Scientist: The target is a STAS/SEC14 domain-containing protein from Flavobacteriaceae: MPIIKKYHFGEISFHENYMIAVMNEGLSISLILNNELYGIARNHFKLKDFVYITHRKNSYSVDPNIYFEMSKIKNLIGFAVVLGDTIQIDNTDFERSFISIPFKAFNALEDATDWANDLCAK

The starting nanobody is: DVQLVESGGGLVQPGGSLRLSCAASGFTISSYLMSWFRQAPGKEREFIGAIRPSDGTTYYADSEKGRFTISRDNSKNTLYLQMNSLRPEDTAVYYCAALEPRPSDDSPGKIYWGQGTLVTVSS

A model of the two together, with the target as the first chain:
């Protein structure tokens, strides 16, 4: 049974192998916010391998420095993007170039959660 | 194997310019995401900018937009950072980095770092 928590930046549901974040409209995802997200993930997953899934229902921007910081999180083993509307598709080609951990974009949430479970089972 | 060697650092006066080089070996720089970082004493490593392997598009951190230019010379397998209008707060060790393309969406890539070159901006 997933644990769902609301935050000032959006909503996160926590599952065994992954977390699903829905970020609020119009955010700028800074290094400060990213550090908060990492702290939240670490409290839940501790040392367990997990996948971060962002369900992009809303538009927001991301500081590219964040993608380089992902390599420092040893138990973050995948980054999944679930696309909402077509505008967000163009950003995933940019992100693919910067991300050093497993990364995949999906049109359906179920496909992303299946991918996350598959990565963690390996 | 893969090596990155930065050069061109040194002492420069405020308002001056400097061009850093990053000589790469063991891979072709046009196949990797090449980037510049810096680390000032007591601070975290800071992203400066990158050049995308597929089309050569350059990206810069907002704080460095307009003063720094990233370029590459594929025939020399060398990445460059042109720094203009230098300020004392630009004093740092400058690193180049190379991100190996991931073999698949399900696989990680490796990040390689150079040893760094020191830039000191002082009167």
């Amino acid at each position: 049974m997933p644990i769902i928590k609301k935050y000032h930046f959006g909503e996160i549901s926590f599952h065994e192998n992954y977390m699903i974040a829905v970020m609020n409209e119009g955010l700028s995802i800074s290094l400060i916010l990213n550090n908060e997200l990492y702290g939240i993930a670490r409290n839940h997953f501790k040392l367990k391998d997990f996948v971060y899934i962002t369900h992009r229902k809303n538009s927001y921007s991301v500081d590219p420095n964040i993608y380089f910081e992902m390599s420092k999180i040893k138990n973050l083993i995948g980054f999944a993007v679930v696309l909402g509307d077509t505008i967000q598709i163009d950003n995933t080609d940019f992100e693919r170039s910067f991300i050093s951990i497993p990364f995949k974009a999906f049109n359906a949430l179920e496909d992303a959660t299946d991918w996350a479970n598959d990565l963690c089972a390996k | 194997d893969v090596q990155l060697v930065e050069s061109g650092g040194g002492l420069v006066q405020p308002g001056g310019s400097l061009r850093l080089s990053c000589a790469a070996s063991g891979f072709t720089i046009s196949s990797y995401l090449m980037s510049w970082f810096r680390q000032a004493p007591g601070k975290e490593r800071e992203f400066i900018g990158a050049i995308r392997p597929s089309d050569g598009t350059t990206y810069y951190a907002d704080s460095e937009k307009g003063r720094f230019t990233i370029s590459r010379d594929n025939s020399k397998n060398t990445l460059y950072l042109q720094m203009n209008s230098l300020r004392p707060e630009d004093t740092a060790v400058y690193y180049c980095a190379a991100l190996e393309p991931r073999p698949s969406d399900d696989s990680p890539g490796k990040i390689y770092w150079g040893q760094g070159t020191l830039v000191t901006v002082s009167s």

Colleague: The structures are modeled and the binding effects estimated from them, with neither tested experimentally.

Scientist: Would R to H at position 52, numbering sequentially along the nanobody, be a step backward?

Colleague: Yes, predicted binding worsens, so the starting design remains the parent. Its R52, in CDR2, only grazes target D93 and S97. The variant has no reliable pose, leaving the cause unclear.

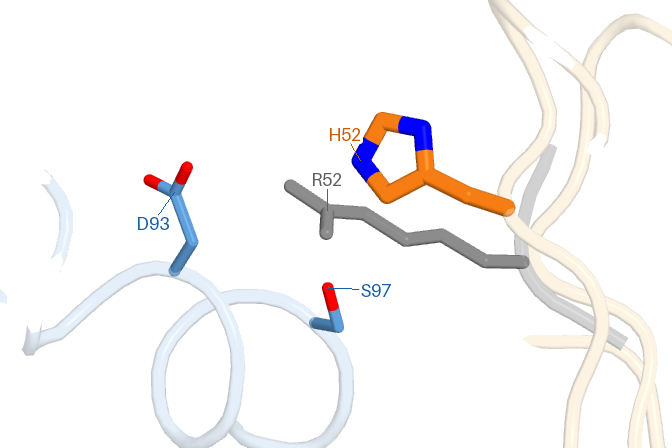
R to H at position 52 beside target D93 and S97, with the old side chain gray, the new one orange and target residues blue. Only one of the repeated predictions is pictured each time, with dashes for its possible hydrogen bonds; the discussion ignores those that don't recur across predictions.

Scientist: L to S at position 33, D to Q at 106, S to T at 107 and G to R at 109: good idea or bad?

Colleague: Good idea; predicted affinity rises, and this becomes the parent. In CDR3, R109 keeps glycine's backbone hydrogen bond with target S100 and adds bonds to the backbone of target R96, S97 and I99. In CDR1, S33 gives up leucine's packing on target F68 and S97 but bonds to the S97 backbone. Binder Q106 adds packing on target W115 and L119, while T107 only brushes target P102. No single mutation can take the credit.

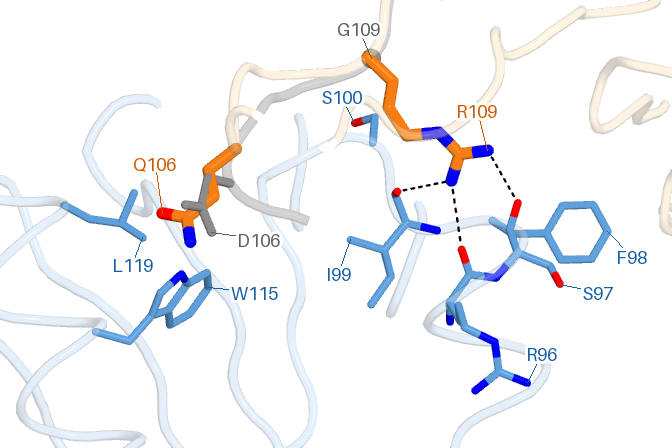
D to Q at position 106 and G to R at 109, with target R96 to S100, W115 and L119.

Scientist: Compare P to E at position 103 with the parent: which binds more tightly?

Colleague: The variant is predicted to, so it carries forward. Neither side chain at this CDR3 position holds a steady target contact, and binder E44 loses its salt bridge to target K72, so the contacts don't explain the gain.

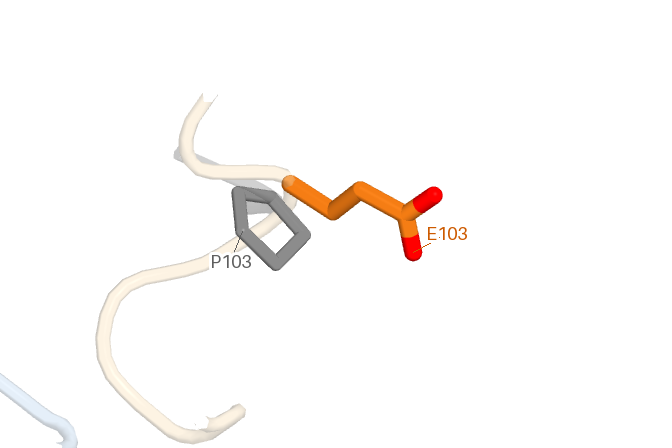
P to E at position 103, with no target residue near enough to draw.

Scientist: Is S to L at position 33, R to M at 52, Q to D at 106 and K to P at 110 an improvement?

Colleague: No, a predicted step backward. Binder D106 forms a salt bridge with target K122, but the nonpolar L33 and M52 give up the bond to the target's S97 backbone and the salt bridge to its D93. Binder position 110 makes no lasting contact either way. The losses may outweigh the gain.

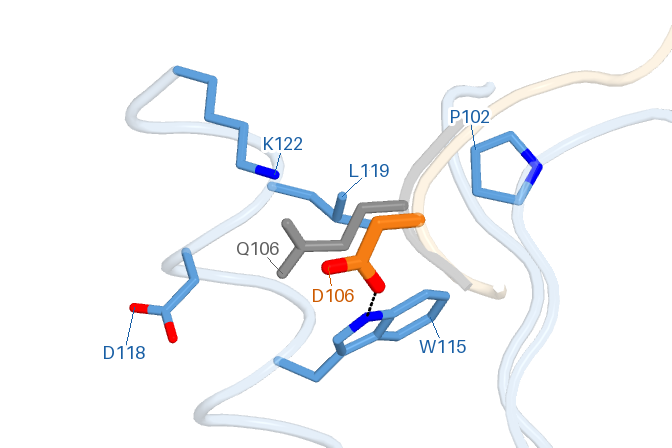
Q to D at position 106, with target W115, L119 and K122.

Scientist: How does R to S at position 52 compare with the parent in affinity?

Colleague: It matches closely in the predictions, and the parent stays. Arginine packs against target D93 and S97 and pairs with D93's charge, whereas serine merely skims S97 and F98. That salt bridge seems dispensable here.

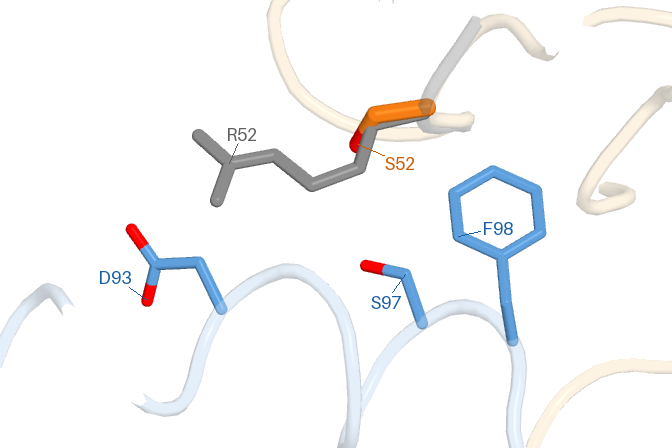
R to S at position 52, with target D93, S97 and F98.

Scientist: Would I to T at position 111 be a step backward?

Colleague: No, a predicted step forward, giving a new parent. Isoleucine at this CDR3 position has no stable target contact, and the smaller, polar threonine only just reaches target S100, too little to explain the gain.

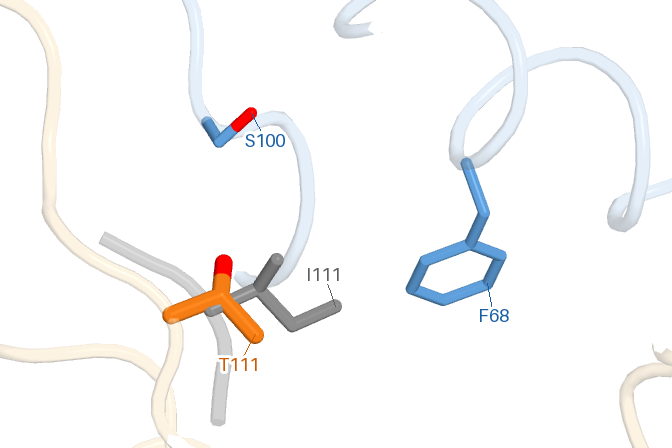
I to T at position 111, with target F68 and S100.

Scientist: S to L at position 33, S to F at 35, Y to I at 59 and L to K at 99: good idea or bad?

Colleague: Bad idea; predicted binding drops sharply. Binder F35 packs against target F68, and I59 retains tyrosine's contacts with target F94 and F98. But L33 loses the bond to the target's S97 backbone, and K99, though bonding to target S100, puts a charge against F98. Either could be costly.

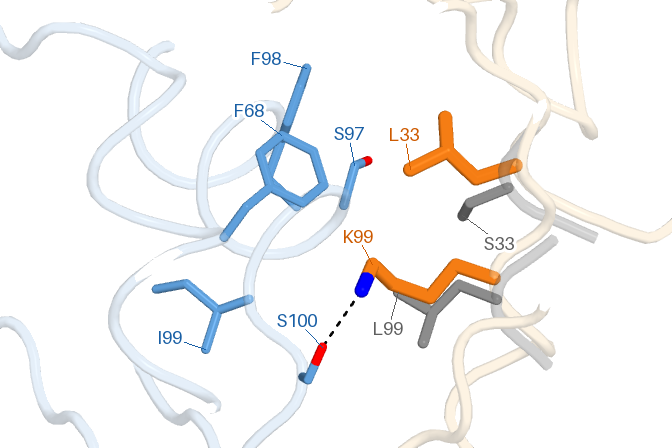
L to K at position 99 and S to L at 33, with target F68, S97, F98 and S100.

Scientist: Which binds more tightly, the parent or a variant with S to N at position 33, I to D at 51, R to H at 52 and Y to K at 59?

Colleague: The parent, by a wide predicted margin. Its S33 and Y59 lie against target F98, with its I51 at the fringe. New charges may suit that aromatic patch poorly, but the variant cannot be placed reliably, so that is conjecture.

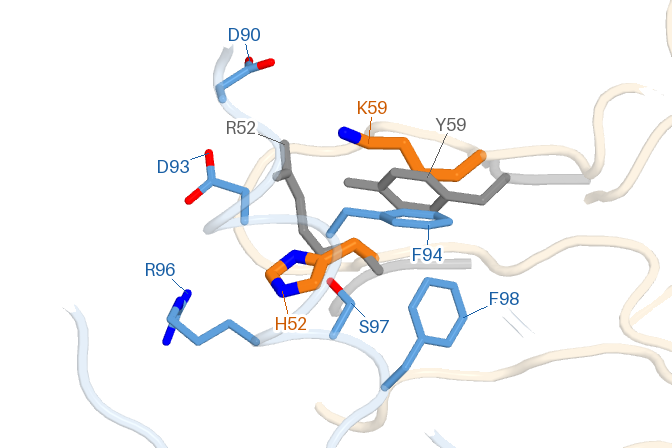
R to H at position 52 and Y to K at 59, with target D93, F94, S97 and F98.

Scientist: Is L to F at position 99 an improvement?

Colleague: No, a large predicted step backward. This CDR3 leucine rests against target F98 and S100; phenylalanine keeps F98 but trades S100 for F68. Binder R102 and D105 also lose hydrogen bonds to target R96 and W115, respectively, suggesting that the bulkier ring disturbs the loop's fit.

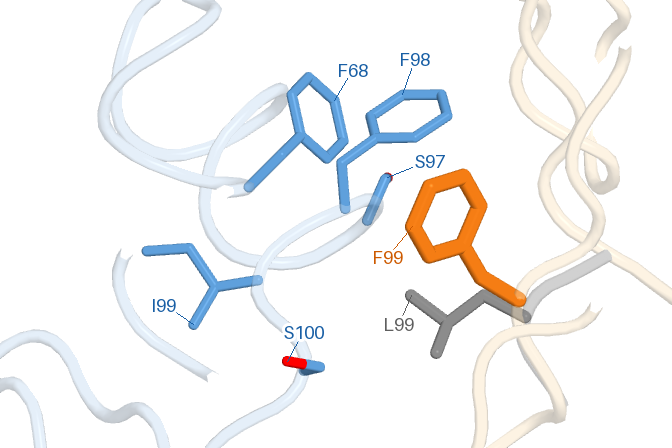
L to F at position 99, with target F68, F98 and S100.

Scientist: I would like to know how R to L at position 109 compares with the parent.

Colleague: It falls far short in predicted affinity, with no dependable pose. Leucine's side chain cannot donate the hydrogen bonds that arginine makes to the backbone of target R96, S97 and I99, which probably removes an anchor.

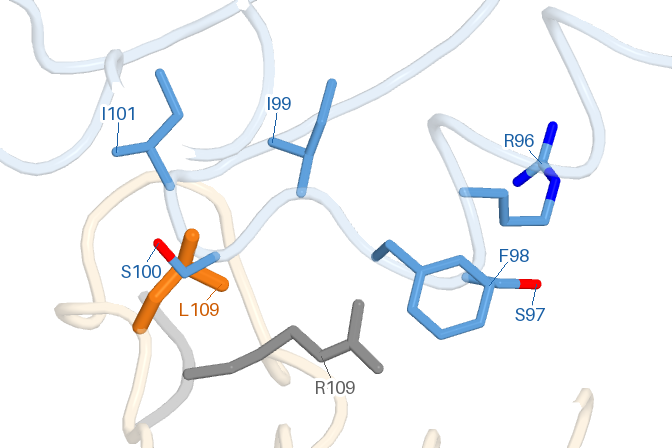
R to L at position 109, overlaid on the parent's pose, with target R96 to I101.

Scientist: Would R to M at position 52 be a step backward?

Colleague: Yes, modeled binding worsens. Methionine still meets target S97 but loses the D93 salt bridge, and binder Y59 loses its packing on target F98. Since serine is tolerated without the bridge in an earlier round, the lost packing may matter more.

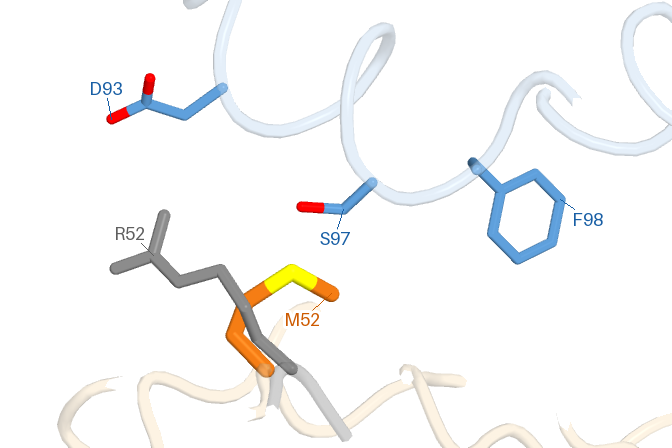
R to M at position 52, with target D93, S97 and F98.

Scientist: S to F at position 33, Q to D at 106, R to G at 109 and T to I at 111: good idea or bad?

Colleague: Bad idea; expected binding falls steeply, and no trustworthy pose emerges. Binder F33 and G109 lack the side-chain donors that grip the target backbone around S97, a plausible cause, though this round cannot separate the four mutations.

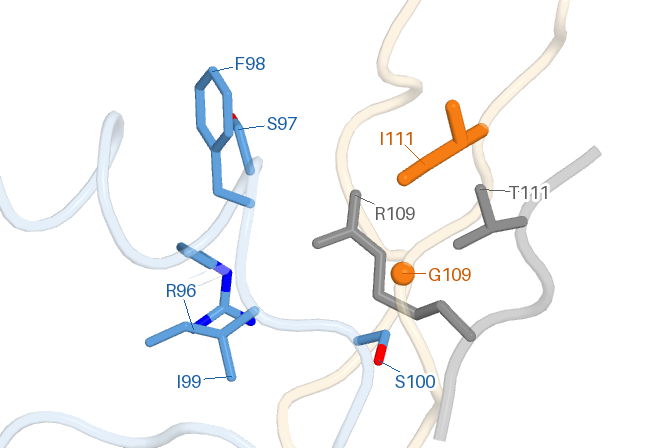
R to G at position 109 and T to I at 111, with target R96 to S100.

Scientist: Compare R to N at position 52, L to V at 99, Q to N at 106 and R to G at 109 with the parent: which binds more tightly?

Colleague: The parent is predicted to, by far. Binder N106 still reaches target L119 and bonds to W115, but N52 loses the salt bridge to target D93, the shorter V99 loses packing on target F98 and S100, and G109 loses its hydrogen bonds. The center of the interface appears to loosen.

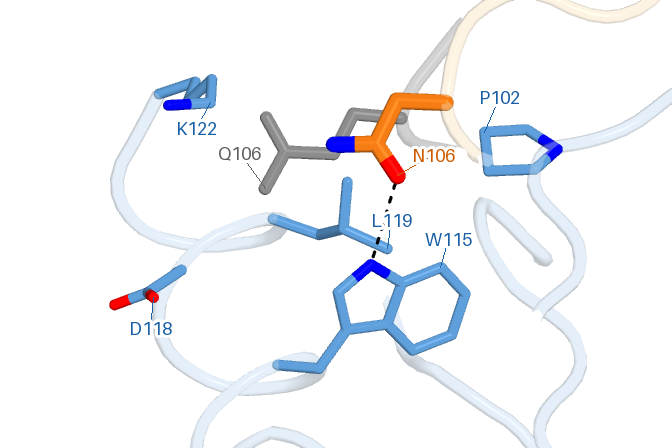
Q to N at position 106, with target W115, L119 and K122.

Scientist: Is R to K at position 109 an improvement?

Colleague: No, computed binding is weaker. Lysine keeps the charge and the bonds to the backbone of target S97 and S100, but loses R96 and I99. Arginine's broad guanidinium group can apparently span several carbonyls in a way that lysine's single amino group cannot.

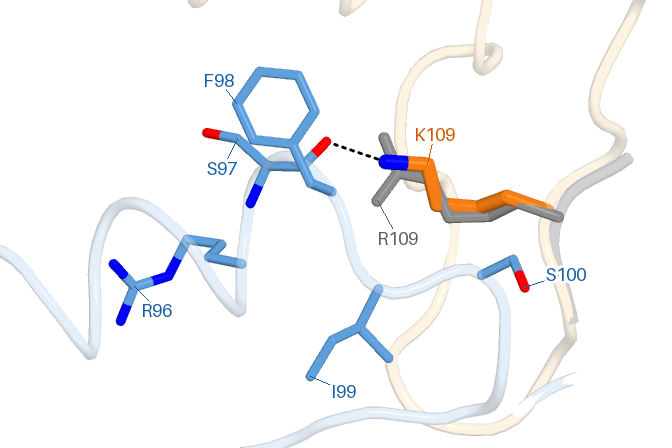
R to K at position 109, with target R96 to S100.

Scientist: How does R to E at position 52, with D to I at 105, Q to G at 106 and P to G at 108, compare with the parent?

Colleague: It falls far short in predicted affinity and adopts a different pose. Binder E52 leaves the now like-charged target D93. I105 meets target P102 instead of making aspartate's salt bridge to K104 and hydrogen bond to W115. The glycines lose packing on target L119 and P102 and may make CDR3 too flexible.

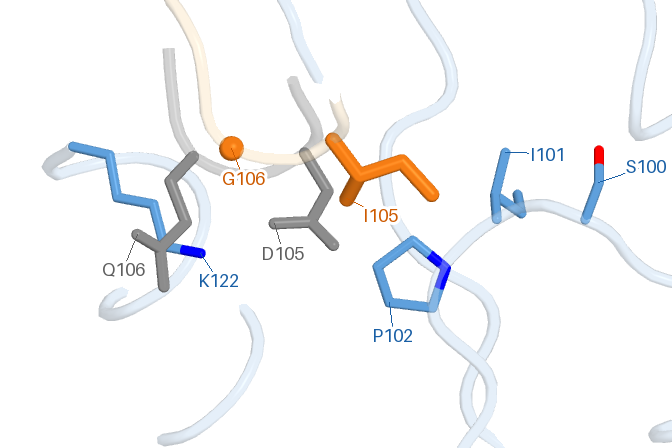
D to I at position 105 and Q to G at 106, with the parent overlaid on the variant's pose near target P102 and K122.

Scientist: Would R to G at position 102 be a step backward?

Colleague: Yes, predicted binding worsens greatly. Binder R102 hydrogen-bonds to the backbone of target R96, I99 and I101, whereas glycine holds no steady contact. Binder R109 also loses its bond to target S97, so the two arginines may support each other.

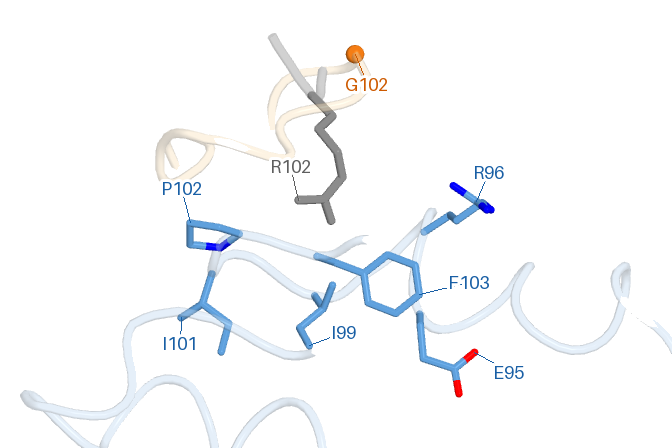
R to G at position 102, with target R96, I99 and I101.

Scientist: Which design comes out best overall?

Colleague: The one carrying L to S at position 33, P to E at 103, D to Q at 106, S to T at 107, G to R at 109 and I to T at 111. It is predicted to bind far better than the start, with moderate confidence in its interface.

Its sequence is: DVQLVESGGGLVQPGGSLRLSCAASGFTISSYSMSWFRQAPGKEREFIGAIRPSDGTTYYADSEKGRFTISRDNSKNTLYLQMNSLRPEDTAVYYCAALEPRESDQTPRKTYWGQGTLVTVSS

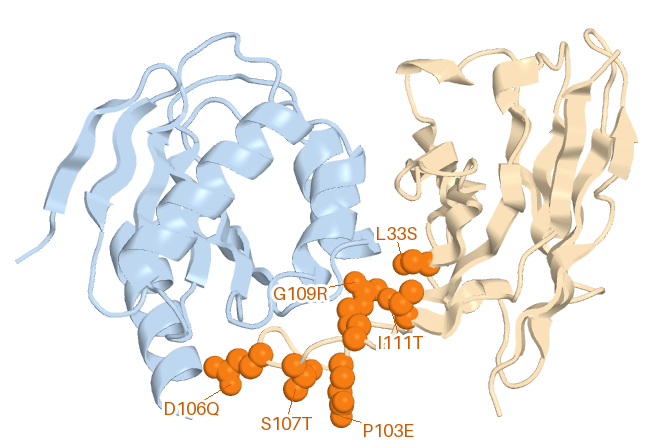
The whole final complex, with the target pale blue, the binder pale orange and side chains that differ from the start as orange spheres.

Scientist: What does this target want from a binder?

Colleague: The predictions favor hydrogen-bond donors for the target backbone from R96 to I101, where a helix gives way to a loop. Arginines at binder positions 102 and 109 supply them, and even lysine falls short at 109. Against target F68, F94 and F98, the models favor nonpolar packing from binder L99, alongside F37, F47 and Y59.

Binder S33, D105 and Q106 add polar contacts, though their support comes only from combined mutations. E103 and T111 are each favored without a clear contact explanation, and position 52 accepts arginine or serine. The predictions argue against histidine or methionine at 52, phenylalanine at 99, and giving up either CDR3 arginine.